Learning What a DUF4783 Domain-Containing Protein Asks of a Nanobody

The target is a DUF4783 domain-containing protein from an unclassified member of the Bacteroidota, and the binder is a nanobody. Every structure here is modeled and every effect on binding is a computed estimate; none has been tested in the laboratory. Residues are numbered sequentially along each chain, not by an antibody scheme.

Target sequence: MGFTQTQTIPPVIINALKVGNAAELAKNFNTEVELVILETEEVYSKAQSEIILKDFFAKNKPNDFKILHQGGKEDSKYGIGNLSTSNNVFRVYFLLKMKNEKLLIHQLRIEDNDE

Starting nanobody: EVQLQASGGGLVQAGGSLRLSCAASGRTSGRYAMAWFRQAPGKEREFVTAIEGIDGETSYTDSVKGRFTISRDNAKNTVYLEMNSLKPEDTAVYYCATAPLLLLDFVDDPNLYEYWGQGTQVTVSS

Predicted structure:
């Protein structure tokens, strides 16, 4: 008999970031999300966050997303990765928390990738 | 890129005190947590303490609470670790590290931290 599956970052989140699909990413948002895009930080609704991310992805079209680090506790996980775009590489941080047996995005941060 | 320089280590008798410093240079954008980890020979690196960027909120591992104090000088981009009532089990290489503020639930996870100092040796004799 095998053990219960360990919590992993949902592949749908990874792929949505990789292709810049704000609508698909937003399906994984909590009802409110702390969103930090470059220097703008605020708590937004799921719908507002989707609009902000759509605008970000339109201006910075992704061509790849690579996880650099991840970690977790029983009911939460984080991921840190590089989002490659045609113009810049951004560092992306996200915090997932378990809600009704699904990991939902509670925090998402996108920053310029400092040298 | 952020460069971290840890200093202030040394040899001290049990019950003594030391003050460690961690100076950050390079491009530290905005709101980073700064933390101290330590690694004793043959053991895994463990979390000691962290201080958050904006509010200065602090966290400590249980074994150092009441003995160690972390503080920060934002003008100098430097954090300090005041270590009092030192015990032989505090002997380790102490590393400072930085991480983004928003991942506060995970400040004790070394994988959170993007940049690490080279470490400074603290040796506490009986």
């Amino acid at each position: 008999m095998g053990f219960t599956q360990t919590q992993t970052i949902p592949p749908v989140i990874i792929n949505a970031l990789k292709v810049g699909n704000a609508a698909e990413l937003a399906k994984n948002f909590n009802t409110e999300v702390e969103l930090v895009i470059l220097e703008t930080e605020e708590v937004y609704s799921k719908a507002q966050s989707e609009i902000i991310l759509k605008d970000f992805f339109a201006k910075n079209k992704p061509n790849d997303f690579k996880i650099l680090h991840q970690g977790g506790k029983e009911d939460s996980k984080y991921g840190i990765g590089n989002l490659s775009t045609s113009n810049n590489v951004f560092r992306v941080y996200f915090l997932l928390k378990m809600k009704n047996e699904k990991l939902l995005i509670h925090q998402l941060r996108i920053e310029d990738n400092d040298e | 890129e952020v460069q971290l320089q840890a200093s202030g280590g040394g040899l001290v008798q049990a019950g003594g005190s030391l003050r460690l410093s961690c100076a950050a240079s390079g491009r530290t954008s905005g709101r980073y947590a700064m933390a101290w980890f330590r690694q004793a020979p043959g053991k895994e690196r463990e979390f000691v303490t962290a201080i958050e960027g904006i509010d200065g909120e602090t966290s400590y591992t249980d074994s150092v609470k009441g003995r160690f104090t972390i503080s920060r000088d934002n003008a100098k981009n430097t954090v300090y670790l005041e270590m009092n009532s030192l015990k032989p089990e505090d002997t380790a290489v102490y590393y400072c590290a930085t991480a983004p503020l928003l991942l506060l639930d995970f400040v004790d996870d070394p994988n959170l931290y993007e940049y690490w100092g080279q470490g400074t040796q603290v040796t506490v004799s009986s």

How does the starting design sit? In the model, it leans mostly on its long CDR3 loop, which lies across strands of the target. The binder's Leu103 rests against the target's Tyr78, Ile80 and Tyr93, while its Phe106 covers a wider patch from Gly72 to Tyr78, plus Leu95. Charge frames this greasy middle: the binder's Asp105 pairs with the target's Lys97, Asp108 with Lys73, and Glu114 with Arg91. From CDR1, the binder's Arg31 reaches the target's Glu41.

Each mutant below carries one new swap on the best design so far. Try to guess each answer before reading on.

1. Arg31 sits in the binder's CDR1, where its positive charge meets the target's Glu41. Does the R31S mutant lose affinity for the target? No, predicted affinity is about the same, so the starting design stays the best so far. The salt bridge becomes a hydrogen bond from Ser31 to Glu41. The pose also shifts, and Leu102 and Leu103 give up some of their packing. Perhaps the remaining polar link to Glu41 softens the loss of charge.

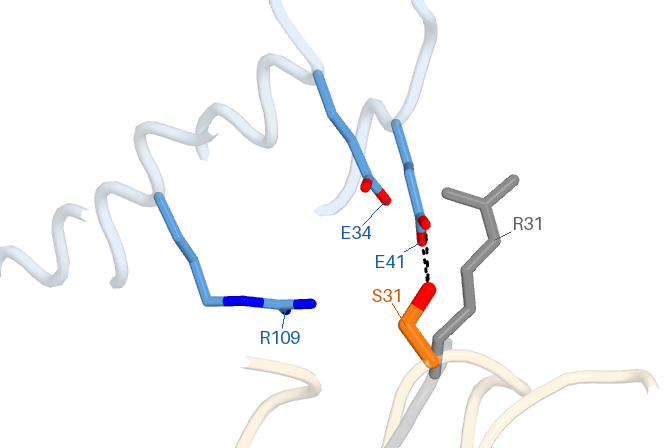
Close-up of R31S, with the old side chain gray, the new one orange and the target's Glu34, Glu41 and Arg109 blue; the old binder is laid onto the new pose. Throughout, dashed lines are the polar contacts of just the one model drawn; some don't hold up in repeat predictions, and the text doesn't count them.

2. Leu103 is in CDR3, packed against the target's Tyr78, Ile80 and Tyr93. Quick sanity check on L103D: gain, loss, or wash? Gain, and a large one by prediction; this swap is carried forward. Asp103 gives up those three contacts, rests on Leu95 instead, and forms a salt bridge with the target's Lys97. The likely reason is charge: an acid suits a lysine. The pose shifts too, and Arg31 picks up a second salt bridge, to Glu34, so the new pairing may not be the whole story.

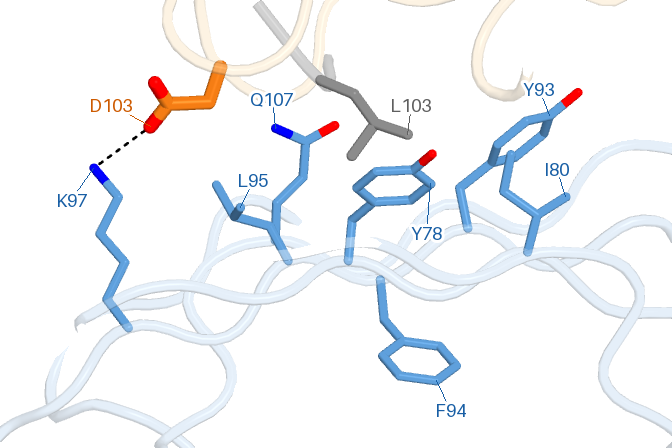
Close-up of L103D, showing the target's Tyr78, Ile80, Tyr93, Phe94, Leu95, Lys97 and Gln107.

3. Back to Arg31, which now pairs with both Glu34 and Glu41 of the target. Is binding to the target diminished in the R31Y mutant? Yes, the prediction is far weaker binding, and the swap is dropped. Tyr31 makes only slight contact with the target's Tyr93, and both salt bridges vanish. Tyrosine has no positive charge to offer the two glutamates and, unlike the serine tried earlier, finds no polar partner here, which probably explains much of the cost.

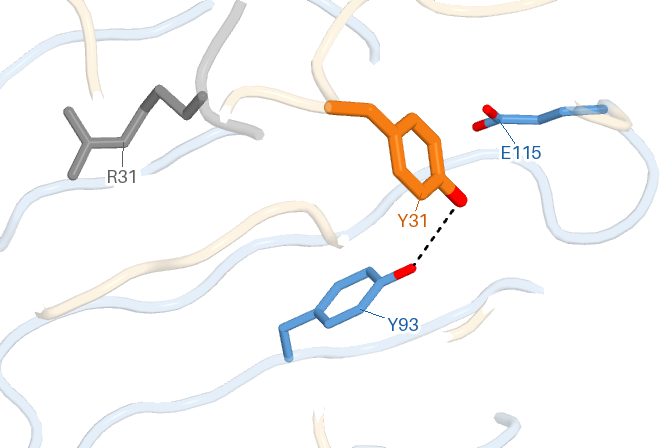
Close-up of R31Y, showing the target's Tyr93 and Glu115, with the old binder laid onto the new pose.

4. Leu101, in CDR3, lightly brushes the target's Gln107 and Arg109. Does the L101G mutant lose affinity for the target? Yes, affinity is predicted to drop, and the best design so far is unchanged. Gly101 keeps only a slight touch on Arg109, and Arg31 loses its salt bridge with Glu34. Since Leu101 contributes little direct contact, the cost may lie partly in the loop itself: glycine makes a chain more flexible.

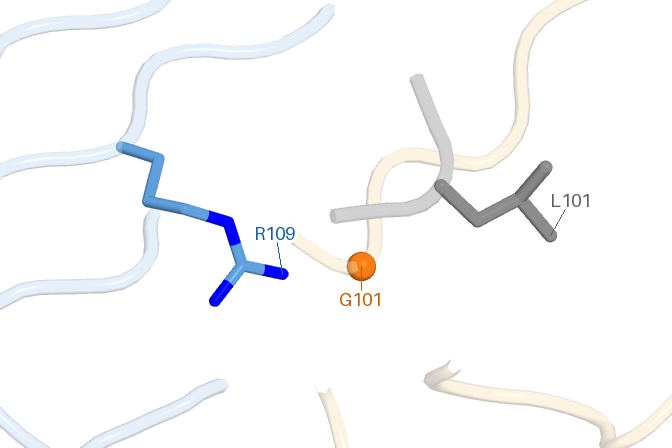
Close-up of L101G, showing the target's Arg109.

5. Asn111, near the end of CDR3, makes light contact with the target's His69, Tyr78 and Ile80. Quick sanity check on N111G: gain, loss, or wash? A wash, by prediction, so the swap is not kept. Gly111 touches the same three residues just as lightly. The asparagine side chain apparently does little work here.

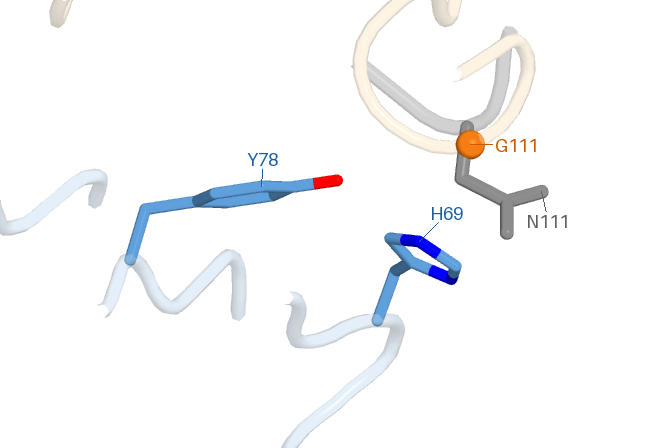
Close-up of N111G, showing the target's His69 and Tyr78.

6. Phe106 is the broad aromatic of CDR3, spread over the target's Gly72, Lys73, Ser76, Lys77, Tyr78 and Leu95. Is binding to the target diminished in the F106I mutant? No, it is predicted to be about as strong, though not stronger, so Phe106 stays. The smaller Ile106 packs only on Tyr78. Elsewhere, Leu101 gains a backbone hydrogen bond to Gln107 and Leu102 packs on Leu95, which may make up for some of the lost surface.

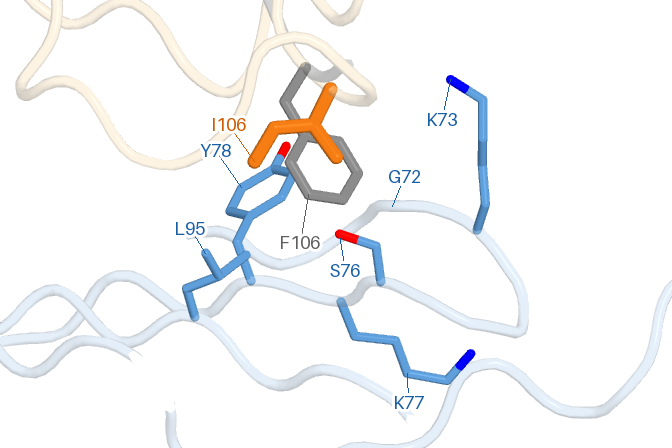
Close-up of F106I, showing the target's Gly72, Lys73, Ser76, Lys77, Tyr78 and Leu95.

7. What if the ring at 106 stays and gains a hydroxyl? Does the F106Y mutant lose affinity for the target? Yes, predicted affinity falls, and the swap is set aside. Tyr106 still packs on Gly72, Ser76, Tyr78 and Leu95, and even adds hydrogen bonds to Ser76, but it no longer packs on Lys73 or Lys77. The new bonds do not seem to repay the cost of putting a polar group in a mostly greasy spot.

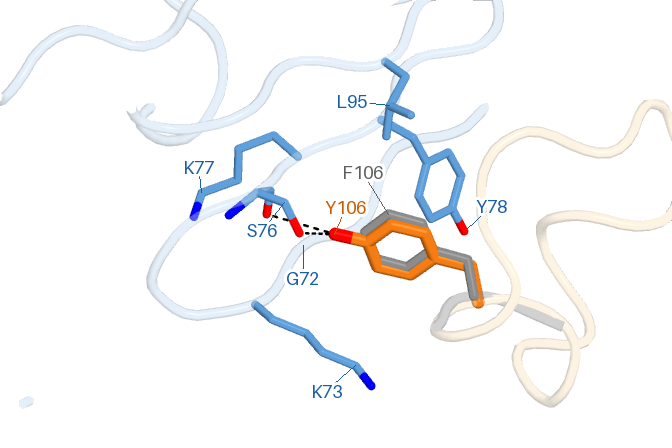
Close-up of F106Y, showing the target's Gly72, Lys73, Ser76, Lys77, Tyr78 and Leu95.

8. Asp105, in CDR3, packs on the target's Lys73 and hydrogen-bonds to it through its backbone. Quick sanity check on D105Q: gain, loss, or wash? Another wash in the predictions, and Asp105 remains. Gln105 still packs on Lys73; the backbone bond goes, but a hydrogen bond to Ser76 appears. One polar contact seems to stand in for another.

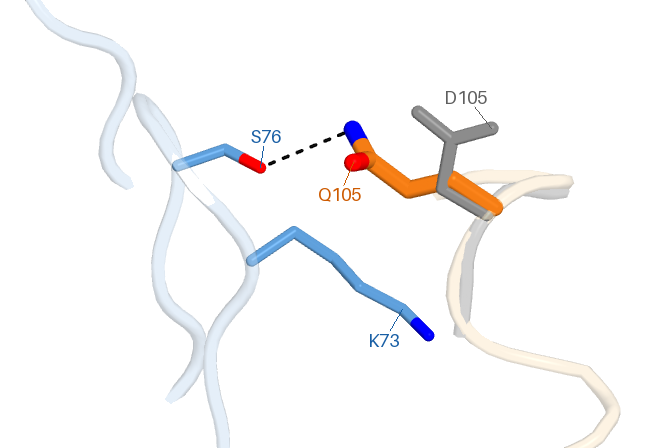
Close-up of D105Q, showing the target's Lys73 and Ser76.

9. Leu102, in CDR3, packs on the target's Tyr78 and Tyr93, and its backbone hydrogen-bonds to Gln107. Is binding to the target diminished in the L102F mutant? No; it is predicted to be enhanced, and the swap joins the best design so far. Yet Phe102 only grazes Leu95, its old contacts are gone, and Arg31 loses its salt bridge with Glu34. The one listed gain is Asp105 packing on Ser76. These contacts do not explain the improvement.

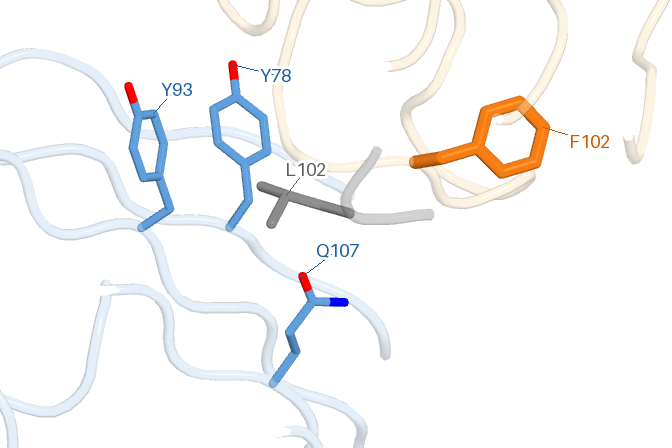
Close-up of L102F, showing the target's Tyr78, Tyr93 and Gln107.

10. Ala99 opens the CDR3 stretch and has no steady contact with the target. Does the A99S mutant lose affinity for the target? No, it gains affinity by prediction, and the swap is carried forward. Ser99 does not reach the target either. The only recorded change is that Glu114, further along the loop, now packs on Ile80. Any benefit is therefore indirect, and the contacts leave its cause open.

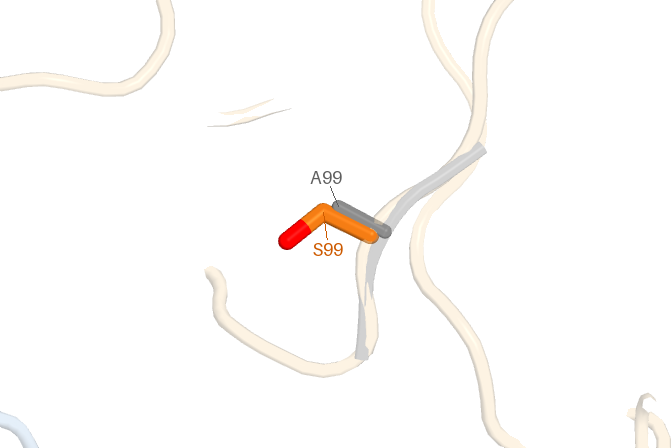
Close-up of A99S, where no target residue is close enough to be drawn.

11. Ala33, in CDR1, also stays clear of the target. Quick sanity check on A33G: gain, loss, or wash? Loss, according to the prediction, so Ala33 is retained. Pro100 gains a backbone hydrogen bond to Arg109, while Glu114 no longer packs on Ile80. As glycine is more flexible than alanine, a less settled CDR1 is a possible reason.

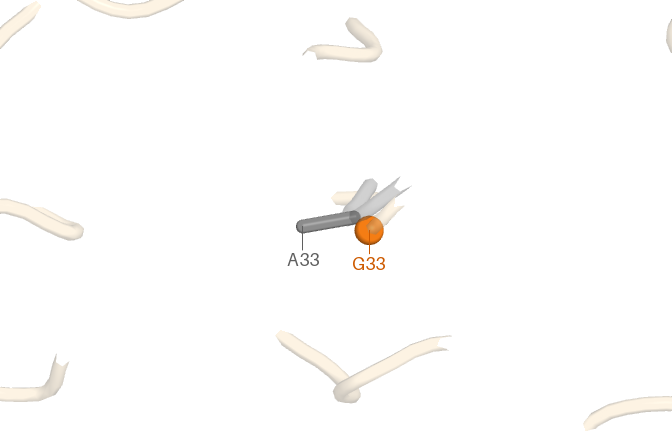
Close-up of A33G, where no target residue is close enough to be drawn.

12. Phe106 again, now packed on the target's Gly72, Ser76, Lys77, Tyr78 and Leu95. Is binding to the target diminished in the F106V mutant? No, it is predicted to be undiminished, but there is no gain to carry forward. Val106 holds on to Ser76 and Tyr78, and Leu101 now packs on Gln107. As with isoleucine, a smaller greasy side chain seems to be enough.

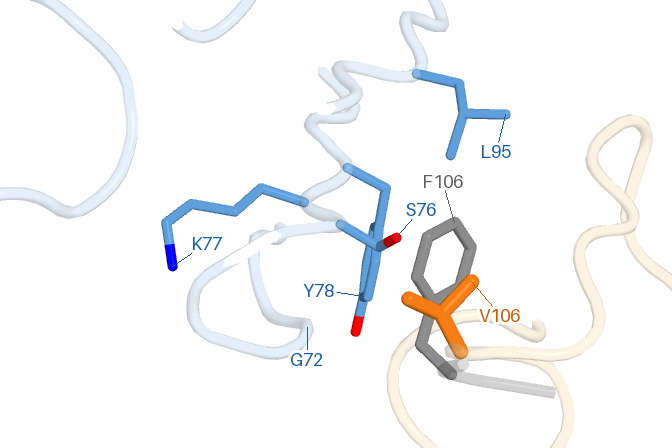
Close-up of F106V, showing the target's Gly72, Ser76, Lys77, Tyr78 and Leu95.

13. Gly53 lies in CDR2, away from the target. Does the G53L mutant lose affinity for the target? No, predicted affinity is preserved, and the best design so far stands. Leu53 finds no steady contact, so its added greasy bulk has nothing on the target to grip. Tyr32 loses its hydrogen bond to Glu111, with no clear effect on the ranking.

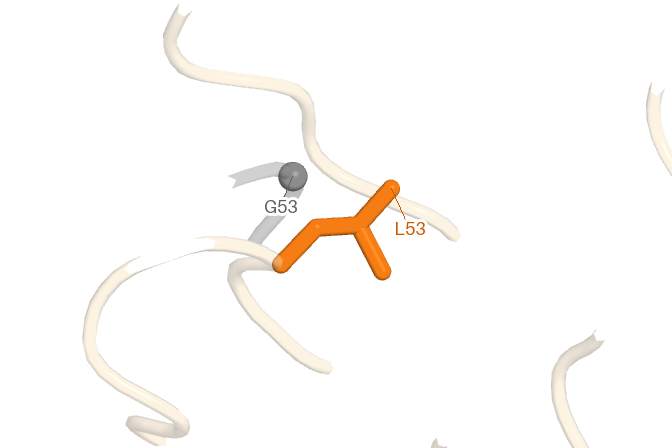
Close-up of G53L, where no target residue is close enough to be drawn.

14. Tyr32, in CDR1, packs on the target's Glu111 and hydrogen-bonds to it. Quick sanity check on Y32K: gain, loss, or wash? The prediction says wash, and Tyr32 stays. A lysine beside a glutamate sounds promising, but Lys32 hardly meets Glu111 and no salt bridge forms in the model. Opposite charges help only if they actually meet.

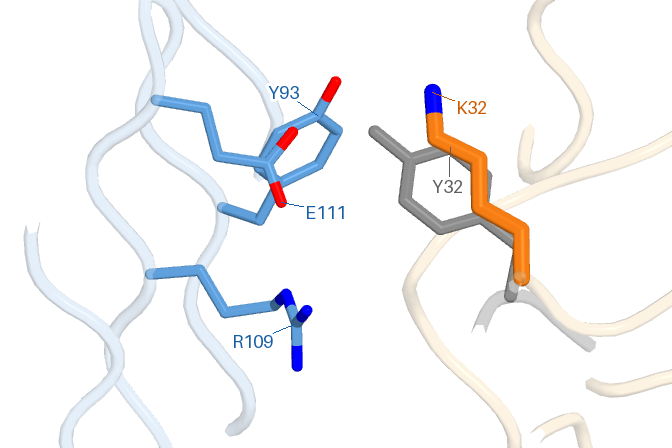
Close-up of Y32K, showing the target's Tyr93, Arg109 and Glu111.

15. Asp103 now hydrogen-bonds to the target's Ser76, packs on Leu95 and pairs with Lys97. Is binding to the target diminished in the D103I mutant? Yes, heavily diminished by prediction, and Asp103 is kept. Ile103 packs on Tyr78 and Leu95 but cannot pair with Lys97, and Asp105 loses its own salt bridge to that lysine. Greasy contact appears to be a poor trade for negative charge here.

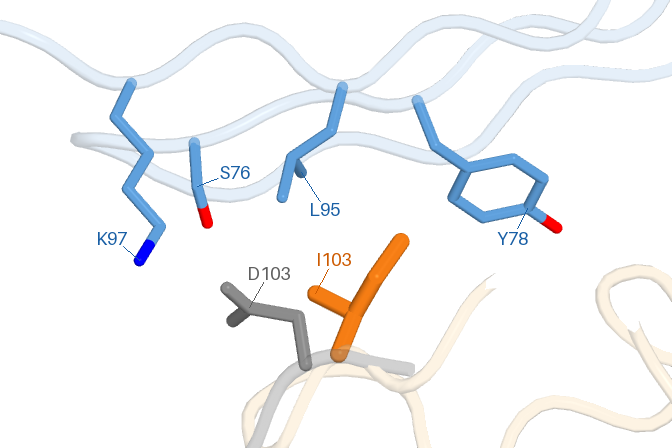
Close-up of D103I, showing the target's Ser76, Tyr78, Leu95 and Lys97.

16. Asp105 packs on the target's Ser76, pairs with Lys97 and makes a backbone hydrogen bond to Lys73. Does the D105E mutant lose affinity for the target? No, affinity is predicted to hold about level, so the swap is not adopted. Glu105 keeps the backbone bond and the packing but loses the salt bridge. With Asp103 also placed to hold Lys97, that pairing may be partly redundant.

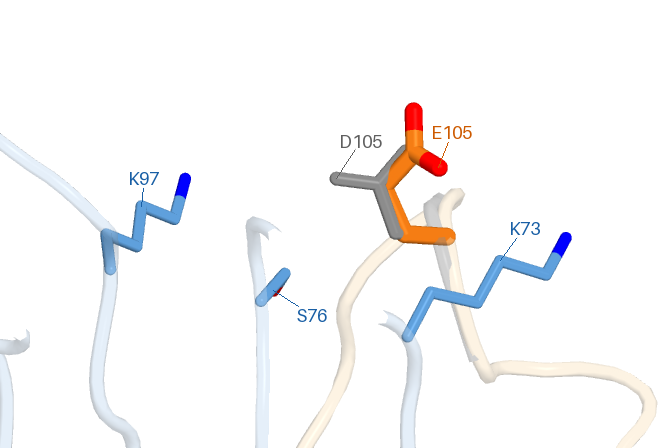
Close-up of D105E, showing the target's Lys73, Ser76 and Lys97.

The overall best is the A99S mutant, which also carries L103D and L102F. It is predicted to bind far better than the starting design.

Final nanobody: EVQLQASGGGLVQAGGSLRLSCAASGRTSGRYAMAWFRQAPGKEREFVTAIEGIDGETSYTDSVKGRFTISRDNAKNTVYLEMNSLKPEDTAVYYCATSPLFDLDFVDDPNLYEYWGQGTQVTVSS

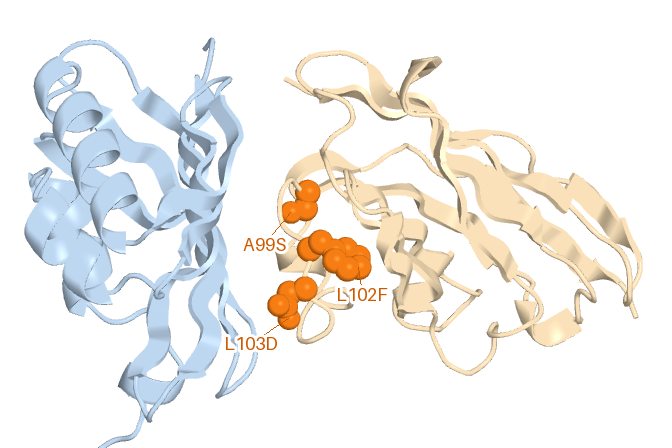
The whole final complex, with the target pale blue, the binder pale orange and the side chains that differ from the start shown as orange spheres.

So what does this target want from a binder? The predictions favor a negative charge at position 103, facing Lys97: aspartate outranks both leucine and isoleucine there by a wide margin. They favor arginine at 31, near the target's glutamates; serine is tolerated, at least in the starting design, but tyrosine is not.

Position 106 wants a purely greasy side chain. Phenylalanine, isoleucine and valine rank alike, while tyrosine falls behind. Position 105 is forgiving, since aspartate, glutamate and glutamine come out about equal. Positions 32, 53 and 111 also tolerate the one swap tried at each.

Phenylalanine at 102 and serine at 99 are favored too, but the contacts do not show why, so they are better treated as observations than as rules. Finally, the predictions advise against glycine at 33 and 101, even though neither residue grips the target strongly. A binding loop may need to hold its shape as well as touch its partner.